# An antibody Fv against an Aquimarina phosphopantetheine-binding protein

The binder covered a largely helical surface of a phosphopantetheine-binding protein from an uncultured Aquimarina species, where aromatic and aliphatic side chains lay among lysines and polar loop residues.

Target: QTDLEKALCDIWVSVLGIEQVGITDHFFKIGGNSILAMQLVHKISEQQSINIKVYDLFKFPTIKQLLEYTTKEESVEIPKLSERITPLSFSQQR

Starting Fv: VH: QVQLVQSGAEVKKPGASVKVSCKASGYTFTDYIISWVRQAPGQGLEWMGWIKPADDFASYNQKLQGRVTMTTDTSTSTAYMELRSLRSDDTAVYYCAREESPFIPEGEYWGQGTLVTVSS VL: DIVMTQSPDSLAVSLGERATINCKSSQSLYFSNMNKNLLTWYQQKPGQPPKLLIYWASKRASGVPDRFSGSGSGTDFTLTISSLQAEDVAVYYCQSLFNLKLTFGQGTKLEIK

This is the structural model for those sequences.
Amino acid sequence: QTDLEKALCDIWVSVLGIEQVGITDHFFKIGGNSILAMQLVHKISEQQSINIKVYDLFKFPTIKQLLEYTTKEESVEIPKLSERITPLSFSQQR
Amino acid sequence: QVQLVQSGAEVKKPGASVKVSCKASGYTFTDYIISWVRQAPGQGLEWMGWIKPADDFASYNQKLQGRVTMTTDTSTSTAYMELRSLRSDDTAVYYCAREESPFIPEGEYWGQGTLVTVSS
Amino acid sequence: DIVMTQSPDSLAVSLGERATINCKSSQSLYFSNMNKNLLTWYQQKPGQPPKLLIYWASKRASGVPDRFSGSGSGTDFTLTISSLQAEDVAVYYCQSLFNLKLTFGQGTKLEIK
Repeated sequence: QTDLEKALCDIWVSVLGIEQVGITDHFFKIGGNSILAMQLVHKISEQQSINIKVYDLFKFPTIKQLLEYTTKEESVEIPKLSERITPLSFSQQR
Repeated sequence: QVQLVQSGAEVKKPGASVKVSCKASGYTFTDYIISWVRQAPGQGLEWMGWIKPADDFASYNQKLQGRVTMTTDTSTSTAYMELRSLRSDDTAVYYCAREESPFIPEGEYWGQGTLVTVSS
Repeated sequence: DIVMTQSPDSLAVSLGERATINCKSSQSLYFSNMNKNLLTWYQQKPGQPPKLLIYWASKRASGVPDRFSGSGSGTDFTLTISSLQAEDVAVYYCQSLFNLKLTFGQGTKLEIK
């Protein structure tokens, strides 16, 4: 279990108010809802700098699934950051 | 072609249960949710719940709590809705519908509807 | 538990004229995570299942004619048919998504005057 997995488990526990969670536990089946999901994605962005939407959590409701999605999304999305960044940071690193 | 085919009409007595099936074809069953909606004669639409076949997570109308169970069988691409403790005001046409998700209702297809009549 | 109220319950509009249907929710439908209002409009013709018209308050579904438009935000929403056609005779329903639950309004019957 990676440090990131442990951190996300802690966020799950904090948001859901439960004792512990595994990386295969389904957020919505163990007490999550849309309001708690918004809190969850906010904490993930704030604490881990990972930006996900509630819709992504609906599609990928476990920590394991979500990390697999975000890892794949980040490797695909790296070139797309250049679309909003000036030549200083991205367009000069082709 | 996407198609949702529902089981045939049913006549039930008060206190019984009914289980309506919705057989899906023409798409990957686990990629979409199935929503159940009913309509009493001459009345508006009432959402009953939806189920996500990929993981069996479901959301239900609170008014029907305790009486409705939604299930799926991914091996036959079939969704089921069971309504228990039937009353005369459960007489309605029951629809299943496919949607991409509760957040994105695109990809919508409806079954033909199933009339359930509850009478003594 | 959210309440969806449509107005009017029924209306009659002459062919080619504008029809306006209102929908009010008891809770804001703005979902900040998606930056969308989770409000959907359906059309139901006699003897048929409903048909999706508009979602996210203002986005027309595929194949829906340009004369249909949706507007509004928060708790107040409007469906507009800019030039009524004969085939638009139907009952129109708004529907909310709130906390993973869907709720229909009571419906608005639209007829030709």

All structures and outcomes here were computed from models of the interface, not measured. Numbering runs sequentially along each chain, and each step was compared with the parent, the best design up to that point.

## Step 1: heavy Lys52→Ile, light Asn99→Tyr

Heavy Lys52 lay against target Phe58 and hydrogen-bonded to its backbone; light Asn99 bonded to the backbone of target Ser34. The pair was a large predicted setback. No reliable pose emerged, perhaps because neither replacement could reproduce those bonds.

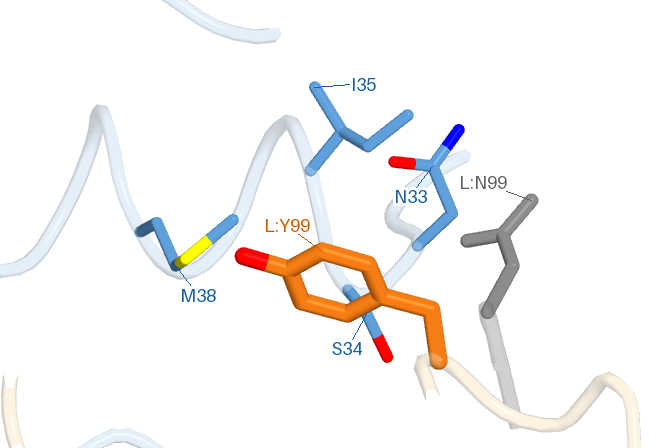
Light Asn99→Tyr near target Ser34 and Ile35, overlaid on the parent pose, with the old side chain gray, the new orange and the target blue. Here and below, any dashes link polar atoms that lie close in one sampled model; only those that persist from model to model count as bonds in the text.

## Step 2: heavy Phe57→Ile, heavy Pro102→Tyr

Heavy Phe57 rested on target His26, Phe28 and Lys29, and heavy Pro102 on target Phe58. The mutations appeared highly detrimental to predicted binding. Placement became uncertain, possibly through losing a flat ring and proline's restraint on CDR-H3.

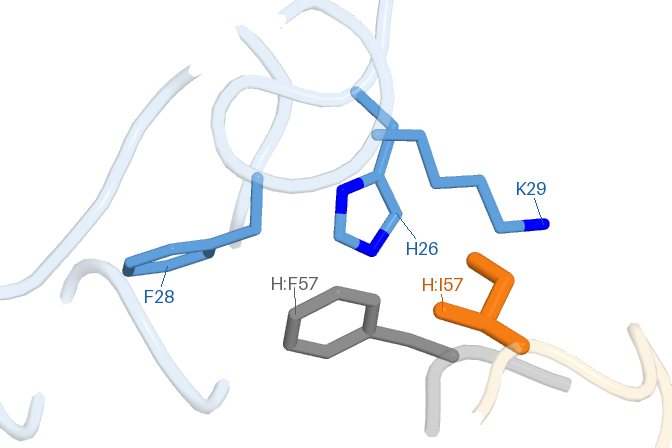
Heavy Phe57→Ile near target His26, Phe28 and Lys29, overlaid on the parent pose.

## Step 3: heavy Phe103→His, light Leu100→Gln

Heavy Phe103 met target Tyr55 and Phe58, while light Leu100 met target Phe28. According to the model, the pair likely weakened binding greatly. It had no dependable pose; both replacements were more polar and may have suited these aromatic partners poorly.

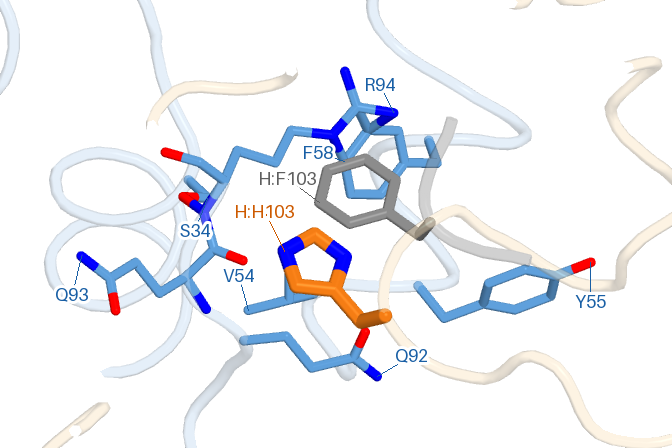
Heavy Phe103→His near target Tyr55 and Phe58.

## Step 4: heavy Phe57→Pro, light Phe31→Leu

Heavy Phe57 covered target His26, Phe28 and Lys29; light Phe31 covered target Met38 and Val54. The variant was predicted to associate far less readily than the parent. Its position was unresolved, and proline may have distorted CDR-H2.

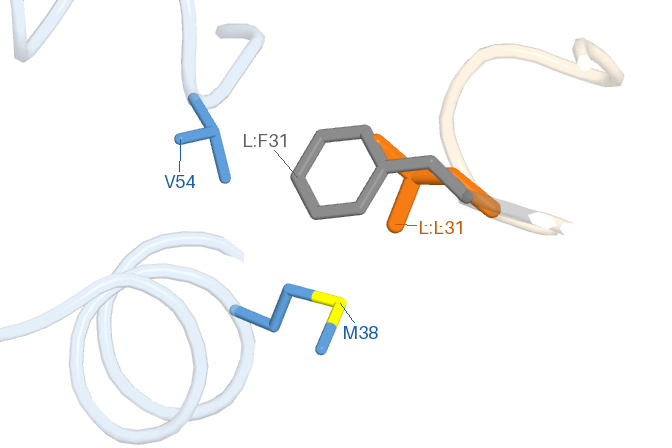
Light Phe31→Leu near target Met38 and Val54, overlaid on the parent pose.

## Step 5: heavy Phe103→Leu, light Asn99→Thr

Heavy Phe103 touched target Tyr55 and Phe58, and light Asn99 bonded to target Ser34. These mutations seemed to hurt modelled binding badly. No convincing complex formed. Leucine kept the hydrophobicity without the ring, while threonine may have lacked asparagine's reach.

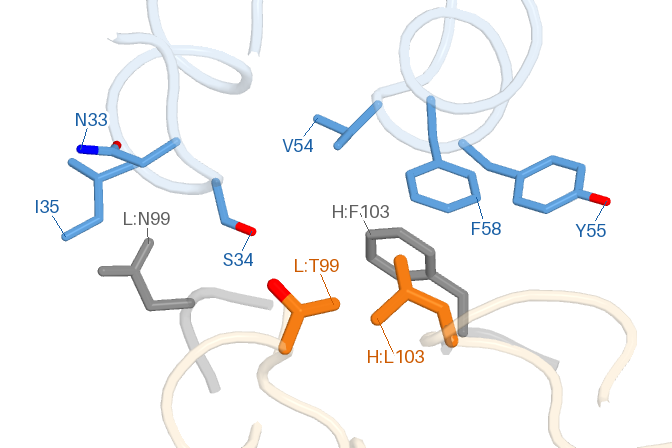
Heavy Phe103→Leu and light Asn99→Thr with target Ser34, Tyr55 and Phe58, overlaid on the parent pose.

## Step 6: heavy Glu100→Asp, heavy Phe103→Leu

Heavy Glu100 hydrogen-bonded to target Tyr55, which heavy Phe103 contacted along with target Phe58. The predicted result was a major setback, without a trustworthy pose. Shortening both side chains may have loosened the hold on that tyrosine.

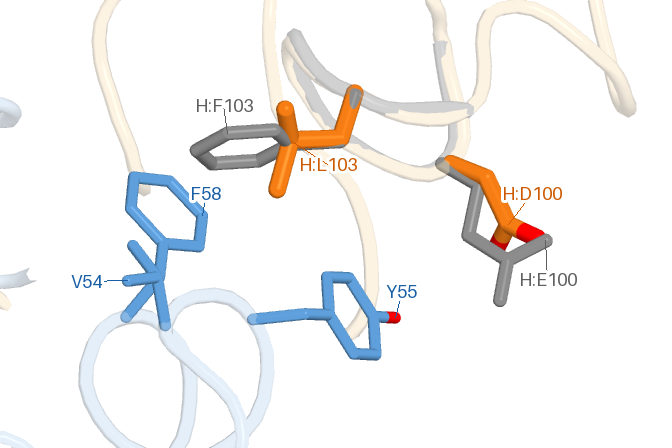
Heavy Glu100→Asp and Phe103→Leu near target Tyr55 and Phe58, overlaid on the parent pose.

## Step 7: heavy Ile104→Val, light Asn33→Ile

Heavy Ile104 leaned on target Tyr55. Light Asn33 touched and hydrogen-bonded to target Lys53 and Val54. The pair appeared very harmful to computed binding. The pose was uncertain, plausibly because isoleucine's side chain could not bond to the Val54 backbone.

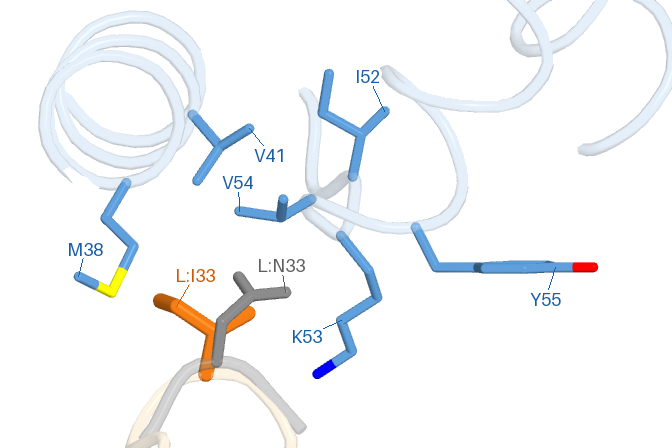
Light Asn33→Ile near target Lys53 and Val54, overlaid on the parent pose.

## Step 8: heavy Ser101→Ala, light Asn99→Thr

Heavy Ser101 touched target Phe58, and light Asn99 bonded to the target Ser34 backbone. The model suggested sharply diminished binding and could not settle on a pose. Threonine again came under suspicion, though it was never tested alone.

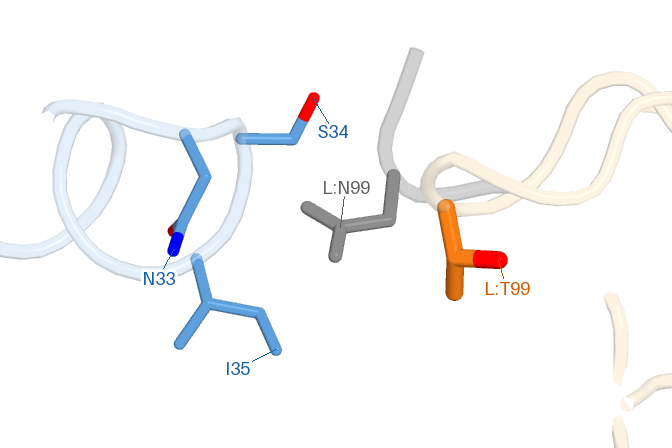
Light Asn99→Thr near target Ser34, overlaid on the parent pose.

## Step 9: light Phe31→Met, light Asn99→Asp

Light Phe31 sat against target Met38 and Val54, with light Asn99 bonded to target Ser34. This variant was predicted to associate more readily and became the parent.

Both replacements kept those contacts, but the pose shifted and light Asn33 gained a hydrogen bond to the target Ile52 backbone. Flexible methionine may have fitted the nonpolar patch better, and aspartate is well suited to accepting a backbone hydrogen bond. Their contributions could not be separated.

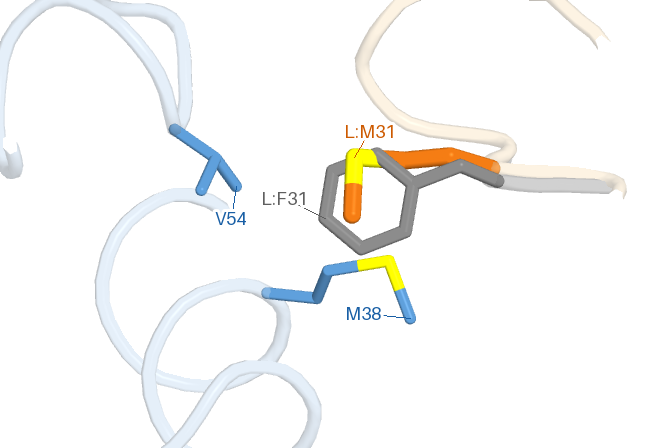
Light Phe31→Met near target Met38 and Val54, with the earlier binder overlaid on the new pose.

## Step 10: heavy Lys52→Arg, heavy Asp55→Tyr

Heavy Lys52 bonded to the target Phe58 backbone. Heavy Asp55 bonded to target His26 and, through its own backbone, to target Lys29. The mutations seemed to damage predicted binding severely. No clear pose remained; the bulkier side chains may have disturbed this polar network.

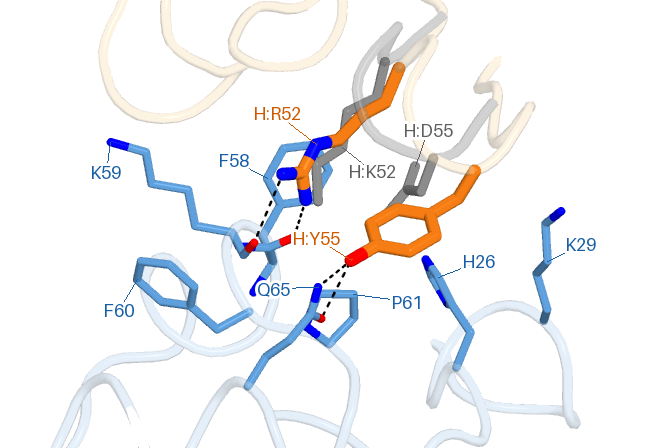
Heavy Lys52→Arg and Asp55→Tyr near target His26, Lys29 and Phe58.

## Step 11: light Asn33→Asp, light Leu100→Phe

Light Asn33 touched target Val41, Lys53 and Val54 and hydrogen-bonded along target Ile52 to Val54. Light Leu100 touched target Phe28 and bonded through its backbone to target Ser34. The pair was a predicted improvement and was carried forward.

Light Asp33 kept the bonds to Lys53 and Val54 but lost Ile52 and Val41. Light Phe100 gave up its backbone bond and spread across Phe28, Ser34 and Phe58. Light Asp99 gained a bond to the Ser34 side chain, and heavy Phe57 traded target Lys29 for Phe58. Broader aromatic packing may have helped, as may a negative charge near Lys53.

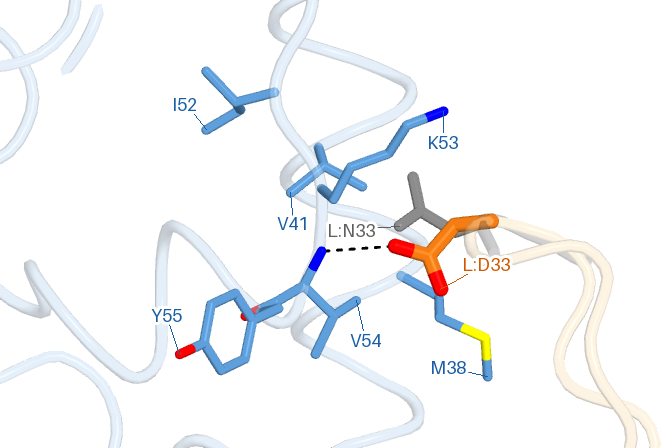
Light Asn33→Asp near target Ile52, Lys53 and Val54.

## Step 12: heavy Asp55→Ala, light Asp99→Asn

Heavy Asp55 bonded to target His26 and Lys29, and light Asp99 to target Ser34. The mutations appeared strongly detrimental to modelled binding.

Light Asn99 preserved the bonds to Ser34. Heavy Ala55 kept only the backbone bond to Lys29, and heavy Lys52 lost its bond to target Phe58. This pointed toward the heavy mutation, although losing either negative charge could have mattered.

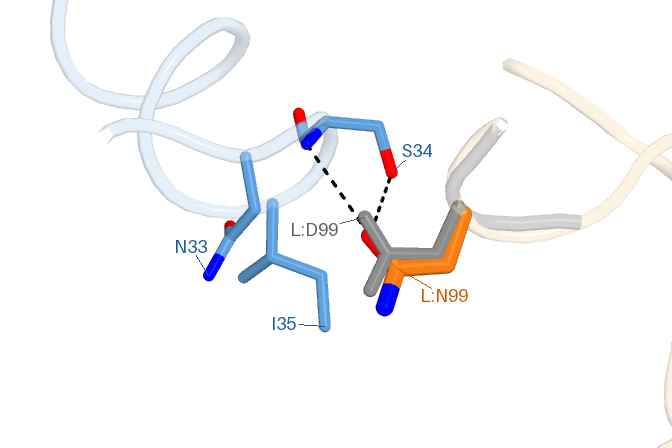
Light Asp99→Asn near target Asn33, Ser34 and Ile35.

## Step 13: heavy Asp55→Pro, light Asp99→Gly

Heavy Asp55 again started out bonded to target His26 and Lys29, and light Asp99 to target Ser34. By the model's account, binding likely fell steeply.

Heavy Pro55 touched His26 and Lys29 without bonding, and light Gly99 only grazed Ser34. Heavy Asp56 picked up a backbone bond to Lys29, but heavy Lys52 lost its bond to target Phe58. Packing apparently could not replace the polar anchors.

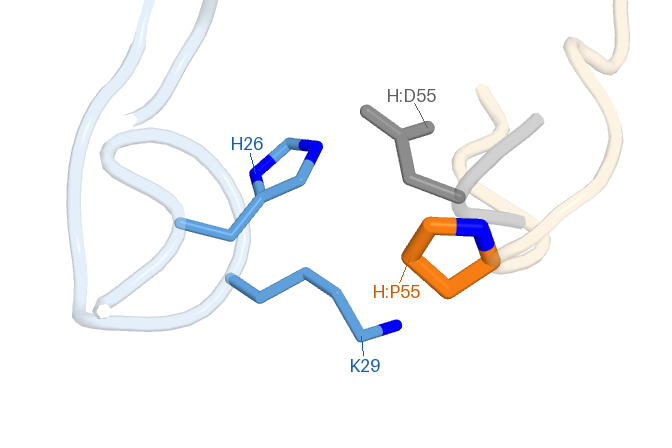
Heavy Asp55→Pro near target His26 and Lys29, with the earlier binder overlaid on the new pose.

## Step 14: heavy Asp55→Asn, heavy Phe57→Leu

Heavy Asp55 bonded to target His26 and Lys29, while heavy Phe57 lay on target His26, Phe28 and Phe58. The variant was expected to associate much less readily. It lacked a credible pose, suggesting that the charge, the ring or both were needed.

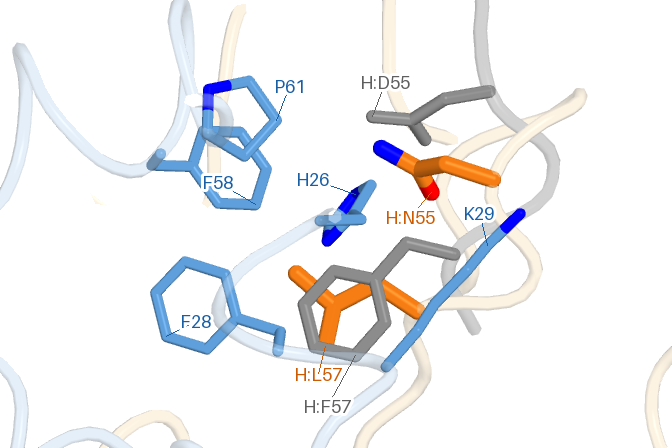
Heavy Asp55→Asn and Phe57→Leu near target His26, Phe28 and Lys29.

## Step 15: heavy Ser101→Pro, light Phe100→Asp

Heavy Ser101 touched target Tyr55 and Phe58; light Phe100 spanned target Phe28, Ser34 and Phe58. The pair seemed to hurt computed binding considerably, leaving placement uncertain. Burying a charge against aromatic rings is costly, and proline may have strained the loop.

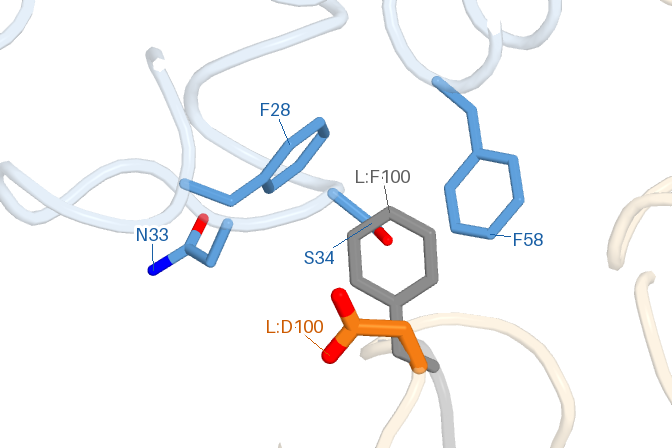
Light Phe100→Asp near target Phe28, Ser34 and Phe58.

## Step 16: heavy Ile104→Asn, light Leu102→Phe

Heavy Ile104 rested on target Tyr55, whereas light Leu102 had no consistent target contact. The prediction was an improvement, and both mutations were kept.

Neither new residue touched the target steadily. Light Phe98 and Asp99 gained contact with target Ile35, heavy Phe57 regained target Lys29, and heavy Phe57 and Ser101 left target Phe58. The loops may have resettled, but direct contacts did not explain the gain.

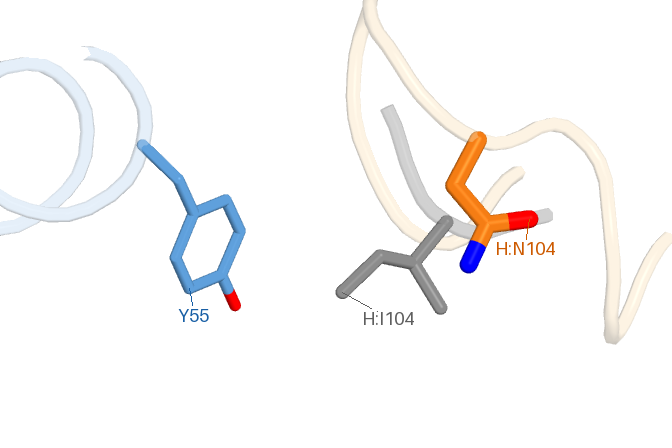
Heavy Ile104→Asn near target Tyr55.

## The best design

The step 16 design was best overall, with a confidently modelled interface and predicted binding far better than at the start. It carried heavy Asn104 and light Met31, Asp33, Asp99, Phe100 and Phe102.

Final Fv: VH: QVQLVQSGAEVKKPGASVKVSCKASGYTFTDYIISWVRQAPGQGLEWMGWIKPADDFASYNQKLQGRVTMTTDTSTSTAYMELRSLRSDDTAVYYCAREESPFNPEGEYWGQGTLVTVSS VL: DIVMTQSPDSLAVSLGERATINCKSSQSLYMSDMNKNLLTWYQQKPGQPPKLLIYWASKRASGVPDRFSGSGSGTDFTLTISSLQAEDVAVYYCQSLFDFKFTFGQGTKLEIK

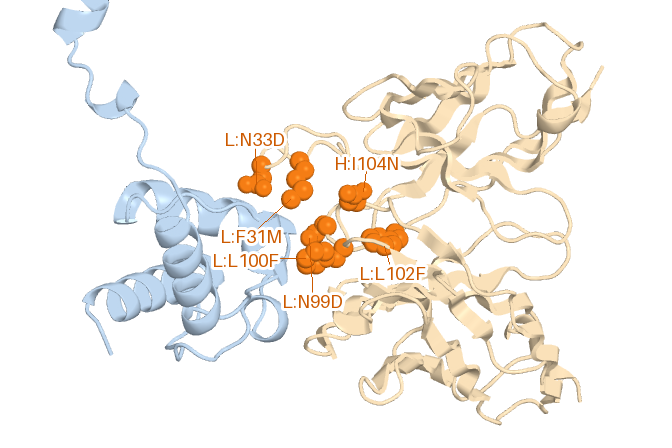
The final complex, with the target pale blue, the binder pale orange and the mutated side chains as orange spheres.

## What this target wants

The predictions favored close packing around target Phe58, supplied by heavy Ile33, Trp50, Lys52, Pro102 and Phe103 and by light Phe100. Aromatic rings suited heavy positions 57 and 103 and light position 100, facing target Phe28, Tyr55 and Phe58. Flexible, nonpolar light Met31 suited target Met38 and Val54.

They also favored hydrogen-bonding side chains around that core: heavy Asp55 for target His26, heavy Glu100 for Tyr55, heavy Lys52 for the Phe58 backbone, light Asp33 for the Val54 backbone and light Asp99 for Ser34. Heavy position 104 did not need to be hydrophobic.

The models argued against removing the rings at heavy 57 and 103, replacing heavy Asp55, putting polar residues at light 100 or adding prolines to the contact loops. Because mutations came in pairs, each single-position preference remained an inference.